We start with a 77-residue minibinder that lays one of its strands alongside a loop of its target, the thiol:disulfide interchange protein DsbD N-terminal domain-containing protein from Acidobacteriota. Every structure and outcome here reflects a computed view of the interface, and none is a laboratory measurement.

The target's sequence is: MKSFTFWKLRGAVRTVPLLAASLLSFGQNNVLSVTPPEKVTAKAGTTIEVKLSVHVRPGYHINSNQPSDEYLIPLKLSWDPGSLSGAPTSFYPKPSMEKYSFSEKPLSVYTGDFEITTRFGIKDSASSGPATIPGKLRYQACTDRLCLPPKTVEIQLPIEIVK

The starting design's sequence is: MKERREVEFKGRSYIADIREEGKFIKVRIYEEDAEDWDVVTLKKDENGEPTLVNLSLVGLSEEDHREILKQLGLLKQ

In silico complex, binder last:
Amino acid sequence: MKSFTFWKLRGAVRTVPLLAASLLSFGQNNVLSVTPPEKVTAKAGTTIEVKLSVHVRPGYHINSNQPSDEYLIPLKLSWDPGSLSGAPTSFYPKPSMEKYSFSEKPLSVYTGDFEITTRFGIKDSASSGPATIPGKLRYQACTDRLCLPPKTVEIQLPIEIVK
Amino acid sequence: MKERREVEFKGRSYIADIREEGKFIKVRIYEEDAEDWDVVTLKKDENGEPTLVNLSLVGLSEEDHREILKQLGLLKQ
């Protein structure tokens, strides 16, 4: 079944690629923003921790990485360190449990400012010098009445490997 | 408590997972190969009549959701 490619645009497209995005148009990225991470220096063969600062606009919440309902789209941070590191592990902060009028049970959410910490095990064999580790933060932002389409923020982690 | 239905809408096949949770009915709507899904929340009033109280829009418009819900018998025609 190969029909999914033509529908790539259906959810976001008919509205988002209006091309007539307002001059204040910054897309829905303004609901959630990520502070660009500062360059880190890492010794090959060691483990480092990198904190990613996230801000959610007032009036919105996002589902946590372990939402209380399986129908909710979770927050997910992923990194592609390539040959520099083994599989990284991300640690999410404790979510808030908030009651909304559209749900019987409290929802597990993030609001405001929070940090996600990622642990990278830098390989002994990692090449020294500057590099960049790309990351993606996928989220779905909601008000008390509407959840917006999920979005992904592209992240670049500058890193200097030393021996 | 969980129910799965299939619905044809605008030439595409969708799966609707329907779940009751107290006075709420949650419907997850998606195509078989999709990574994401739309979620609709209905709230039953004192007469058991469902009304739409929340949408999680990924691919379908609010109007599309209402039509699918009518086809499923979850909203009146």

In and just beyond the binder's fifth strand, L55 and L57 form backbone hydrogen bonds with target C147, while N54 bonds to the backbone of target R145 and S56 to target Q140. Binder F24 lies along the target loop from S101 to E104, and binder T41, V53 and N54 gather around its F102. Binder K26, R28, W37 and V39 surround target Y71. Salt bridges include binder R19 and K26 to target D69, and binder D36 to target R138.

Does a variant with the mutations R19K and N54H hold the target more tightly than the start? Seemingly yes, and the predicted gain is large. The pose shifts, and binder K19 keeps the salt bridge to target D69 while adding contact with Y71. Like the asparagine, H54 meets target F102, but it also rests against R145, L146 and C147, and its hydrogen bonds go to the backbone of T143 and L146. A ring that can both pack and hydrogen-bond plausibly suits this loop, though the credit cannot be divided. This variant becomes our working design.

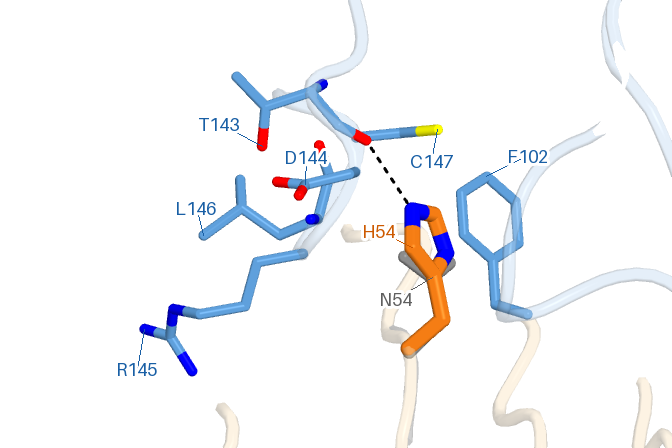
N54H is shown with target F102 and T143 through C147, with the old side chain gray, the new one orange and target residues blue. Throughout, dashed lines are the polar contacts of just the one model drawn; the text counts only contacts that most of the models share.

Suppose I claim that the D17S variant and the working design bind about equally: true or false? False; the variant is predicted to bind worse. Binder D17 only grazes target Y71, whereas S17 makes a backbone hydrogen bond with it. That added bond leaves the decline unexplained, and D17 stays.

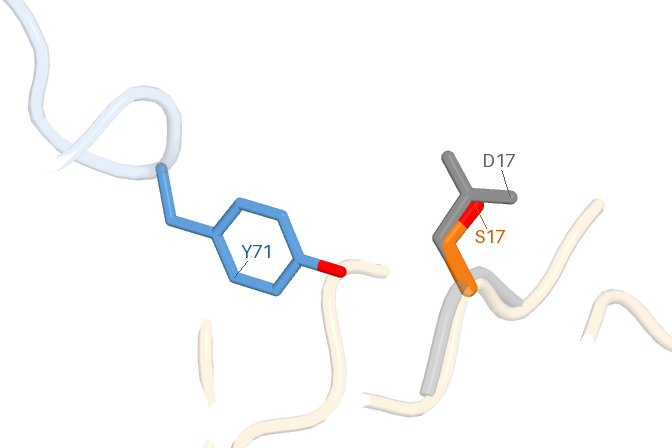
D17S is shown beside target Y71, with the old binder laid onto the new pose.

Is the variant with T41E and K43Y a weaker or stronger partner? Much weaker, the prediction suggests. Binder position 41 just brushes target F102 before and after, and position 43 loses its faint touch on target S101. Adding an acid while removing a lysine makes the strand more negative, which may be unwelcome, but the contacts reveal little.

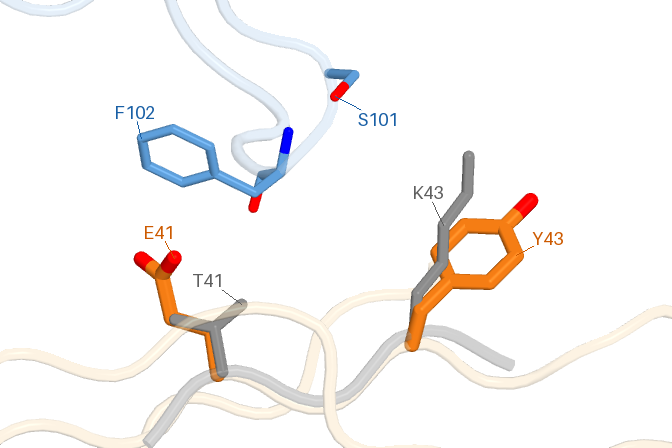
T41E and K43Y are shown with target S101 and F102.

Does pairing D38E with T41V tighten the hold? Seemingly not; the modelled grip loosens greatly. Neither acid at binder position 38 has a lasting target contact, and V41 is as marginal to target F102 as the threonine. The contacts do not account for so large a loss.

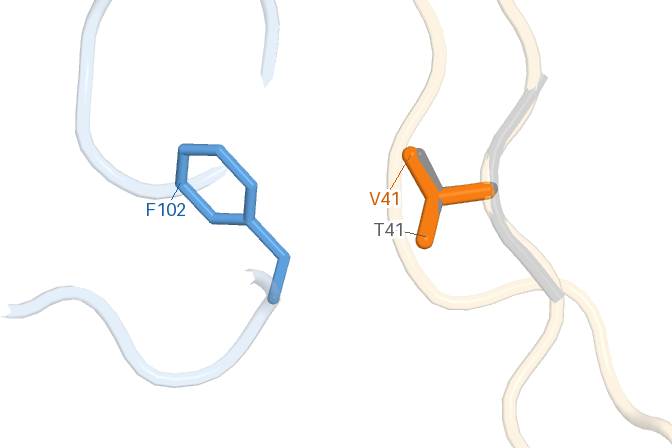
T41V is shown near target F102, with the old binder laid onto the new pose.

True or false: the F24W variant binds about as well as the working design? False; its computed binding is worse. Both rings lie against target F102, S103 and E104, while binder E21 trades one acidic neighbor, target D69, for another, E104. Perhaps the bulkier ring fits this loop less comfortably, with no new partner to compensate.

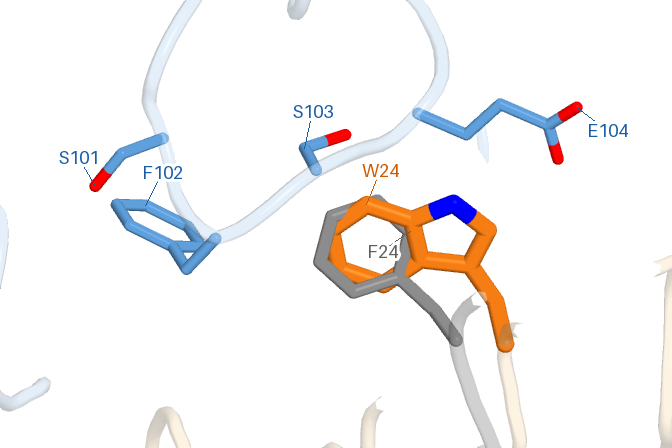
F24W is shown against target S101, F102, S103 and E104.

Do K23F and K26R make a weaker or stronger partner? Weaker, by prediction. Binder position 23 stays at the fringe of target E104. R26 preserves the lysine's contacts with target D69 and Y71 and adds a hydrogen bond to S103. Elsewhere, however, binder L57 loses its backbone bond to target Q140 and its contact with P149, which may outweigh the local gain.

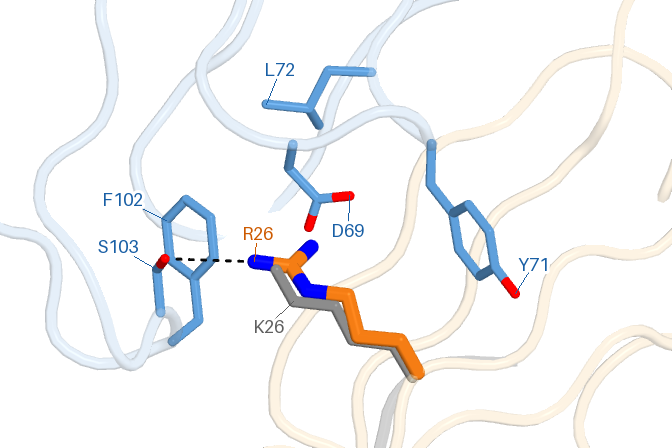
K26R is shown among target D69, Y71, L72, F102 and S103.

Does the variant with W37S and S61T hold on more tightly? Seemingly yes; predicted binding improves. Binder W37 leans on target Y71 and bonds to its backbone, yet S37 has no lasting target contact, and neither residue at 61 has one. The pose shifts: binder H54 gains target D144, binder K19 and K26 leave target Y71, and K19 loses its salt bridge. Removing the large ring may let the binder settle toward the D144 loop, although neither mutation is tested alone. Both enter the working design.

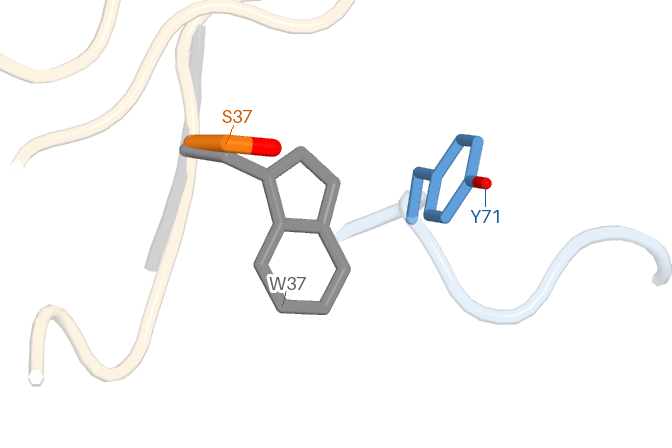
W37S is shown beside target Y71, with the old binder laid onto the new pose.

Is it true that a variant with E49L and H54Y roughly matches this working design? No; it is predicted to bind far worse. Binder position 49 has no stable target contact either way. Y54 still meets target F102, R145 and C147, but in a shifted pose it lacks the histidine's packing with D144 and L146 and its bonds to the target backbone. Tyrosine may be too long to make those bonds.

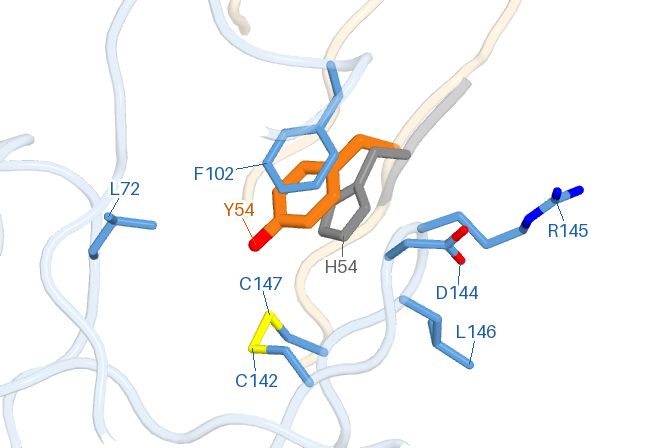
H54Y is shown with target residues including F102 and D144 through C147.

Is the L55Q variant a weaker or stronger partner? Much stronger, it appears from the prediction. Binder position 55 keeps its backbone hydrogen bonds with target R145 and C147, while the leucine's packing against L146 disappears and the pose shifts. One reading is that a flexible, polar side chain lets the backbones pair without crowding target L146. Q55 joins the working design.

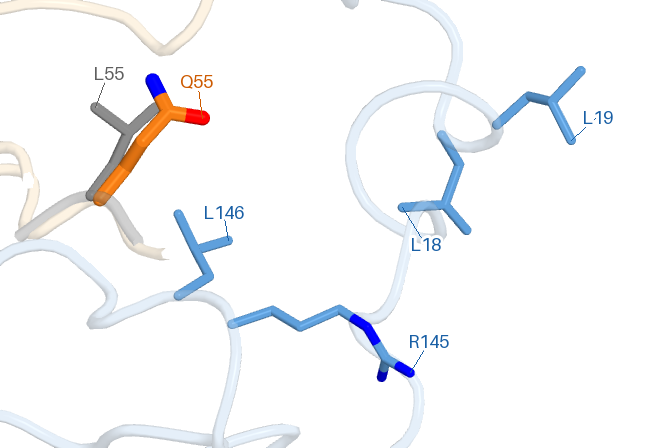
L55Q is shown with target L18, L19, R145 and L146.

Does K26A give a tighter hold? Seemingly not; the computed grip stays similar. Alanine gives up the salt bridge to target D69, but binder E21 also ceases to sit near that acid. A lost attraction and a relieved repulsion may cancel. The working design keeps K26.

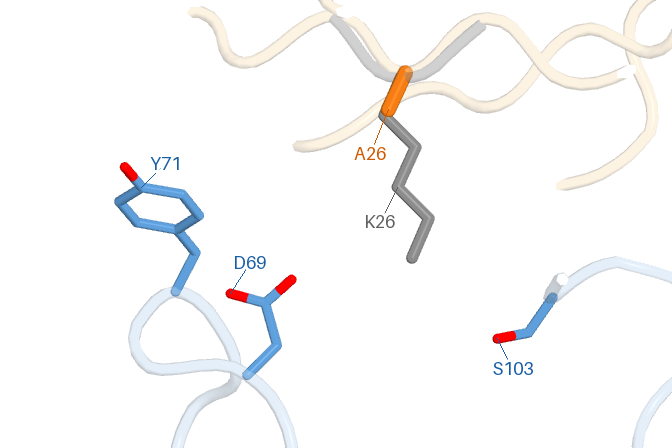
K26A is shown with target D69, Y71 and S103.

The K10E variant and the working design bind about equally: true or false? True, as modelled. Binder position 10 lies in a loop and makes no persistent target contact with either charge, which probably explains the indifference. K10 stays.

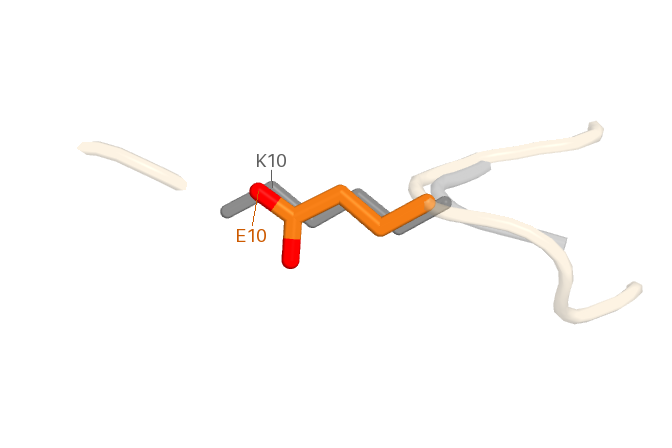
K10E is shown, with no target residue close enough to draw.

Is the variant with H54D and L57I weaker or stronger? Far weaker, according to the prediction. Binder I57 reproduces the leucine's contacts with target Q140, L146, C147 and P149. D54, however, retains only target F102 and R145 and loses the histidine's hydrogen bonds. Suspicion falls on the short, charged aspartate, though isoleucine is not cleared.

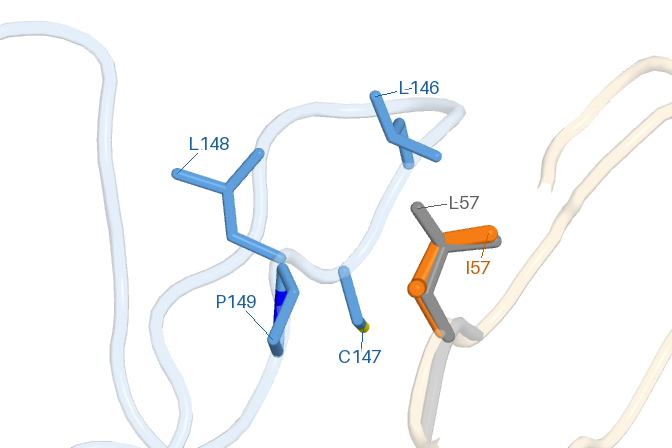
L57I is shown against target L146, C147, L148 and P149.

Do G22S and F24M together tighten the grip? Seemingly not; it is predicted to stay similar. Binder position 22 goes from skimming target E104 to hydrogen-bonding with it, and binder K23 and M24 add backbone bonds to the same residue. Meanwhile M24 lacks the ring's contact with target S101, and binder K26 loses its bridge to target D69. Gains and losses appear to balance, and neither mutation is kept.

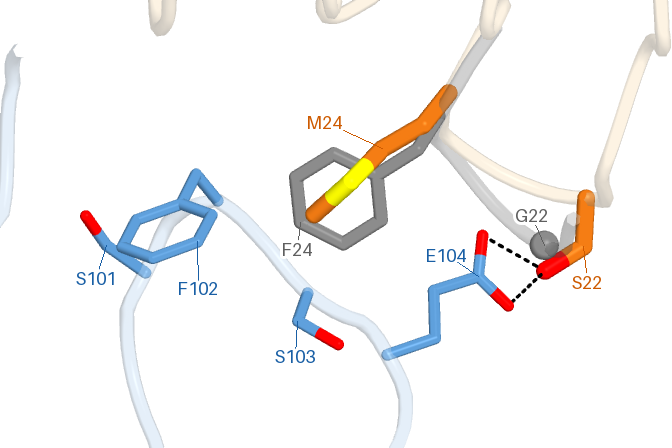
F24M and G22S are shown with target S101 through E104.

Suppose I say that H54T with L57M leaves binding about unchanged: true or false? False; modelled binding is far worse. Binder M57 keeps the leucine's contacts and adds target L148. But T54, like the aspartate, reaches only target F102 and R145, suggesting again that a short side chain cannot replace the histidine's network.

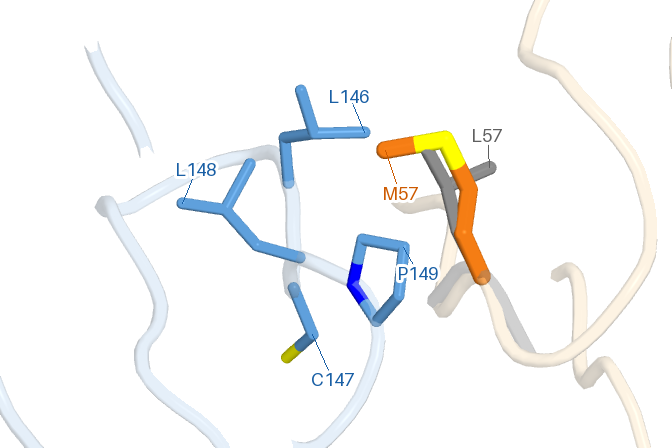
L57M is shown against target L146, C147, L148 and P149.

Do Q55V and V58I make a weaker or stronger partner? A much weaker one, as computed. Binder position 58 rests on target P150 either way. V55 keeps the backbone bonds and restores packing against target L146, while binder E62 loses that residue and binder H54 loses target D144. Binder K19 and K26 regain target Y71, evidently without compensating. This fits the idea that a hydrophobic side chain at 55 interferes, though I58 may contribute.

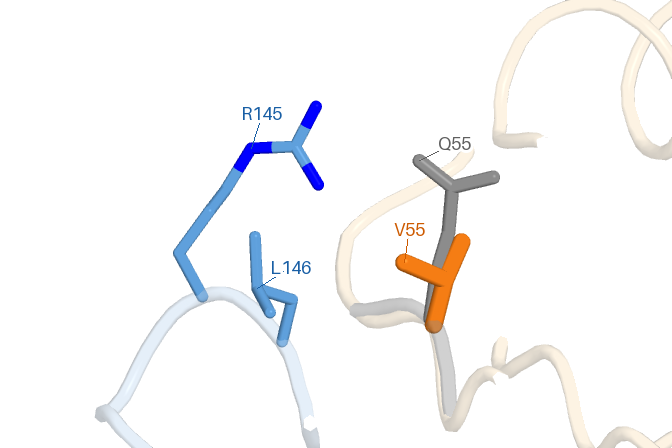
Q55V is shown with target R145 and L146.

Does the Q55F variant hold on more tightly? Seemingly not; its predicted grip loosens sharply. The backbone bonds with target R145 and C147 persist, and the new ring presses on L146. Leucine, valine and phenylalanine all make that contact, and all appear in designs that fare far worse than the glutamine version, so added hydrophobic packing here looks unhelpful.

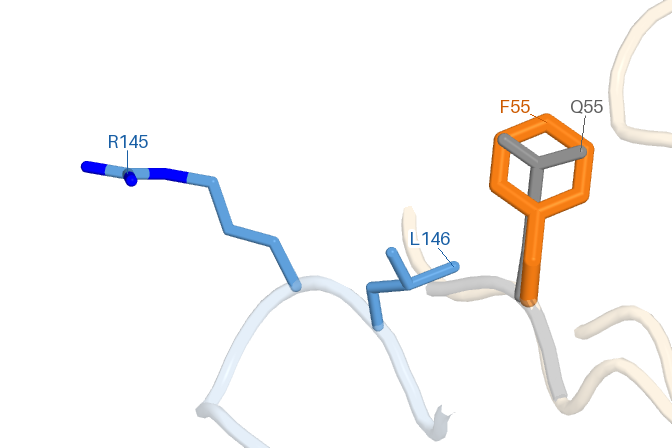
Q55F is shown with target R145 and L146.

True or false: the variant with T41M and L57E is on a par with the working design? False; it is expected to bind far worse. Binder position 41 still scarcely reaches target F102, and E57 keeps the leucine's contacts, but binder H54 loses its bond to target T143 and binder F24 slips off target S101. Placing a charge against the target's nonpolar L146 and P149 is plausibly costly, though M41 could share the blame.

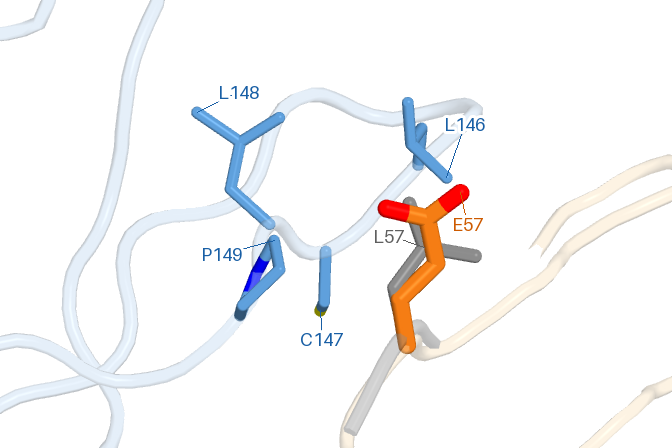
L57E is shown against target L146, C147, L148 and P149.

Is the K23N variant a weaker or stronger partner? Apparently neither, in the prediction. Lysine and asparagine alike only brush target E104 from this binder loop, so little seems to be at stake. K23 stays.

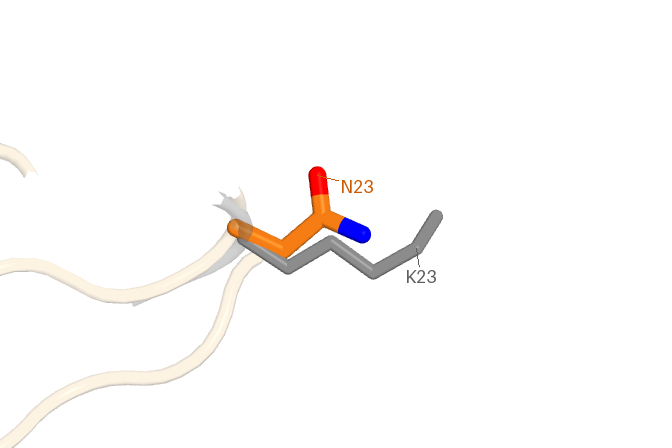
K23N is shown, with no target residue near enough to draw.

Does the variant with F9H and D33G grip more tightly? Seemingly not; its modelled hold is similar. Binder position 9, in the first strand, and position 33, in a loop, have no sustained target contact before or after. Neither mutation is carried forward.

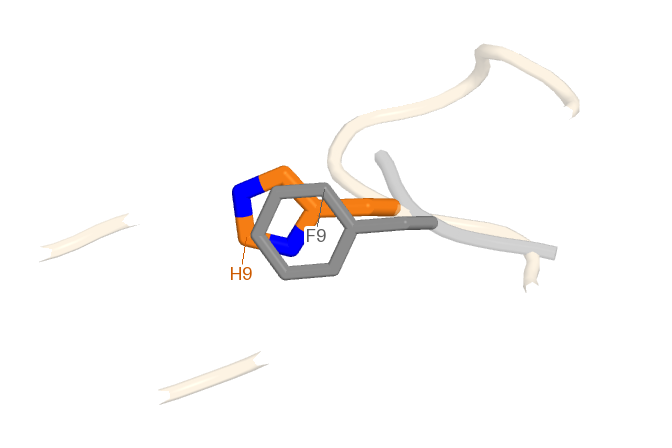
F9H is shown, with no target residue within drawing range.

The best design overall carries R19K, W37S, N54H, L55Q and S61T. It is predicted to bind far better than the start, and its interface is modelled with confidence.

Its sequence is: MKERREVEFKGRSYIADIKEEGKFIKVRIYEEDAEDSDVVTLKKDENGEPTLVHQSLVGLTEEDHREILKQLGLLKQ

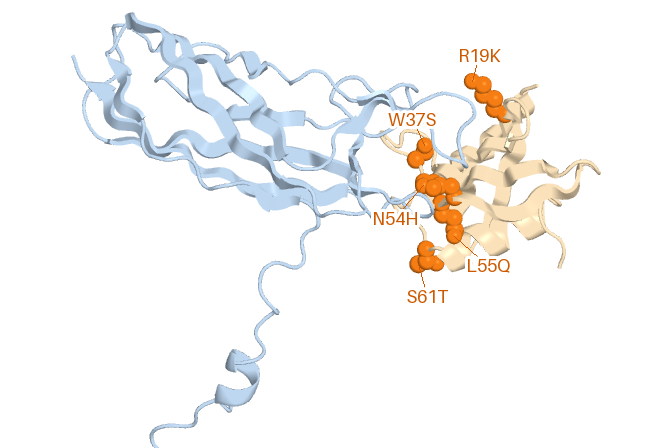
The whole final complex is shown with the target pale blue, the binder pale orange and the side chains that differ from the start as orange spheres.

So what does this target want from a binder? The predictions favor a strand and adjoining loop, binder positions 54 to 58, fitted along the target from T143 to P150. At 54 they favor histidine, which both packs and bonds to the target backbone; designs with asparagine, tyrosine, aspartate or threonine fare far worse, though always alongside a second change. At 55 they favor polar glutamine over hydrophobic side chains, with the backbone doing the bonding. The favored design also keeps binder S56 bonded to target Q140, nonpolar L57 against target L146 and P149, and V58 on target P150.

Around that core, binder F24 and V53 cover target F102, binder R28 and V39 meet target Y71, and binder D36 pairs with target R138, while the salt bridges to target D69 appear dispensable. The predictions disfavor tryptophan at binder position 24 and serine at 17, and paired mutations suggest caution about replacing binder T41 or L57, or keeping a bulky ring at 37. Above all, they favor preserving the fit around binder H54 and Q55 over collecting extra contacts elsewhere.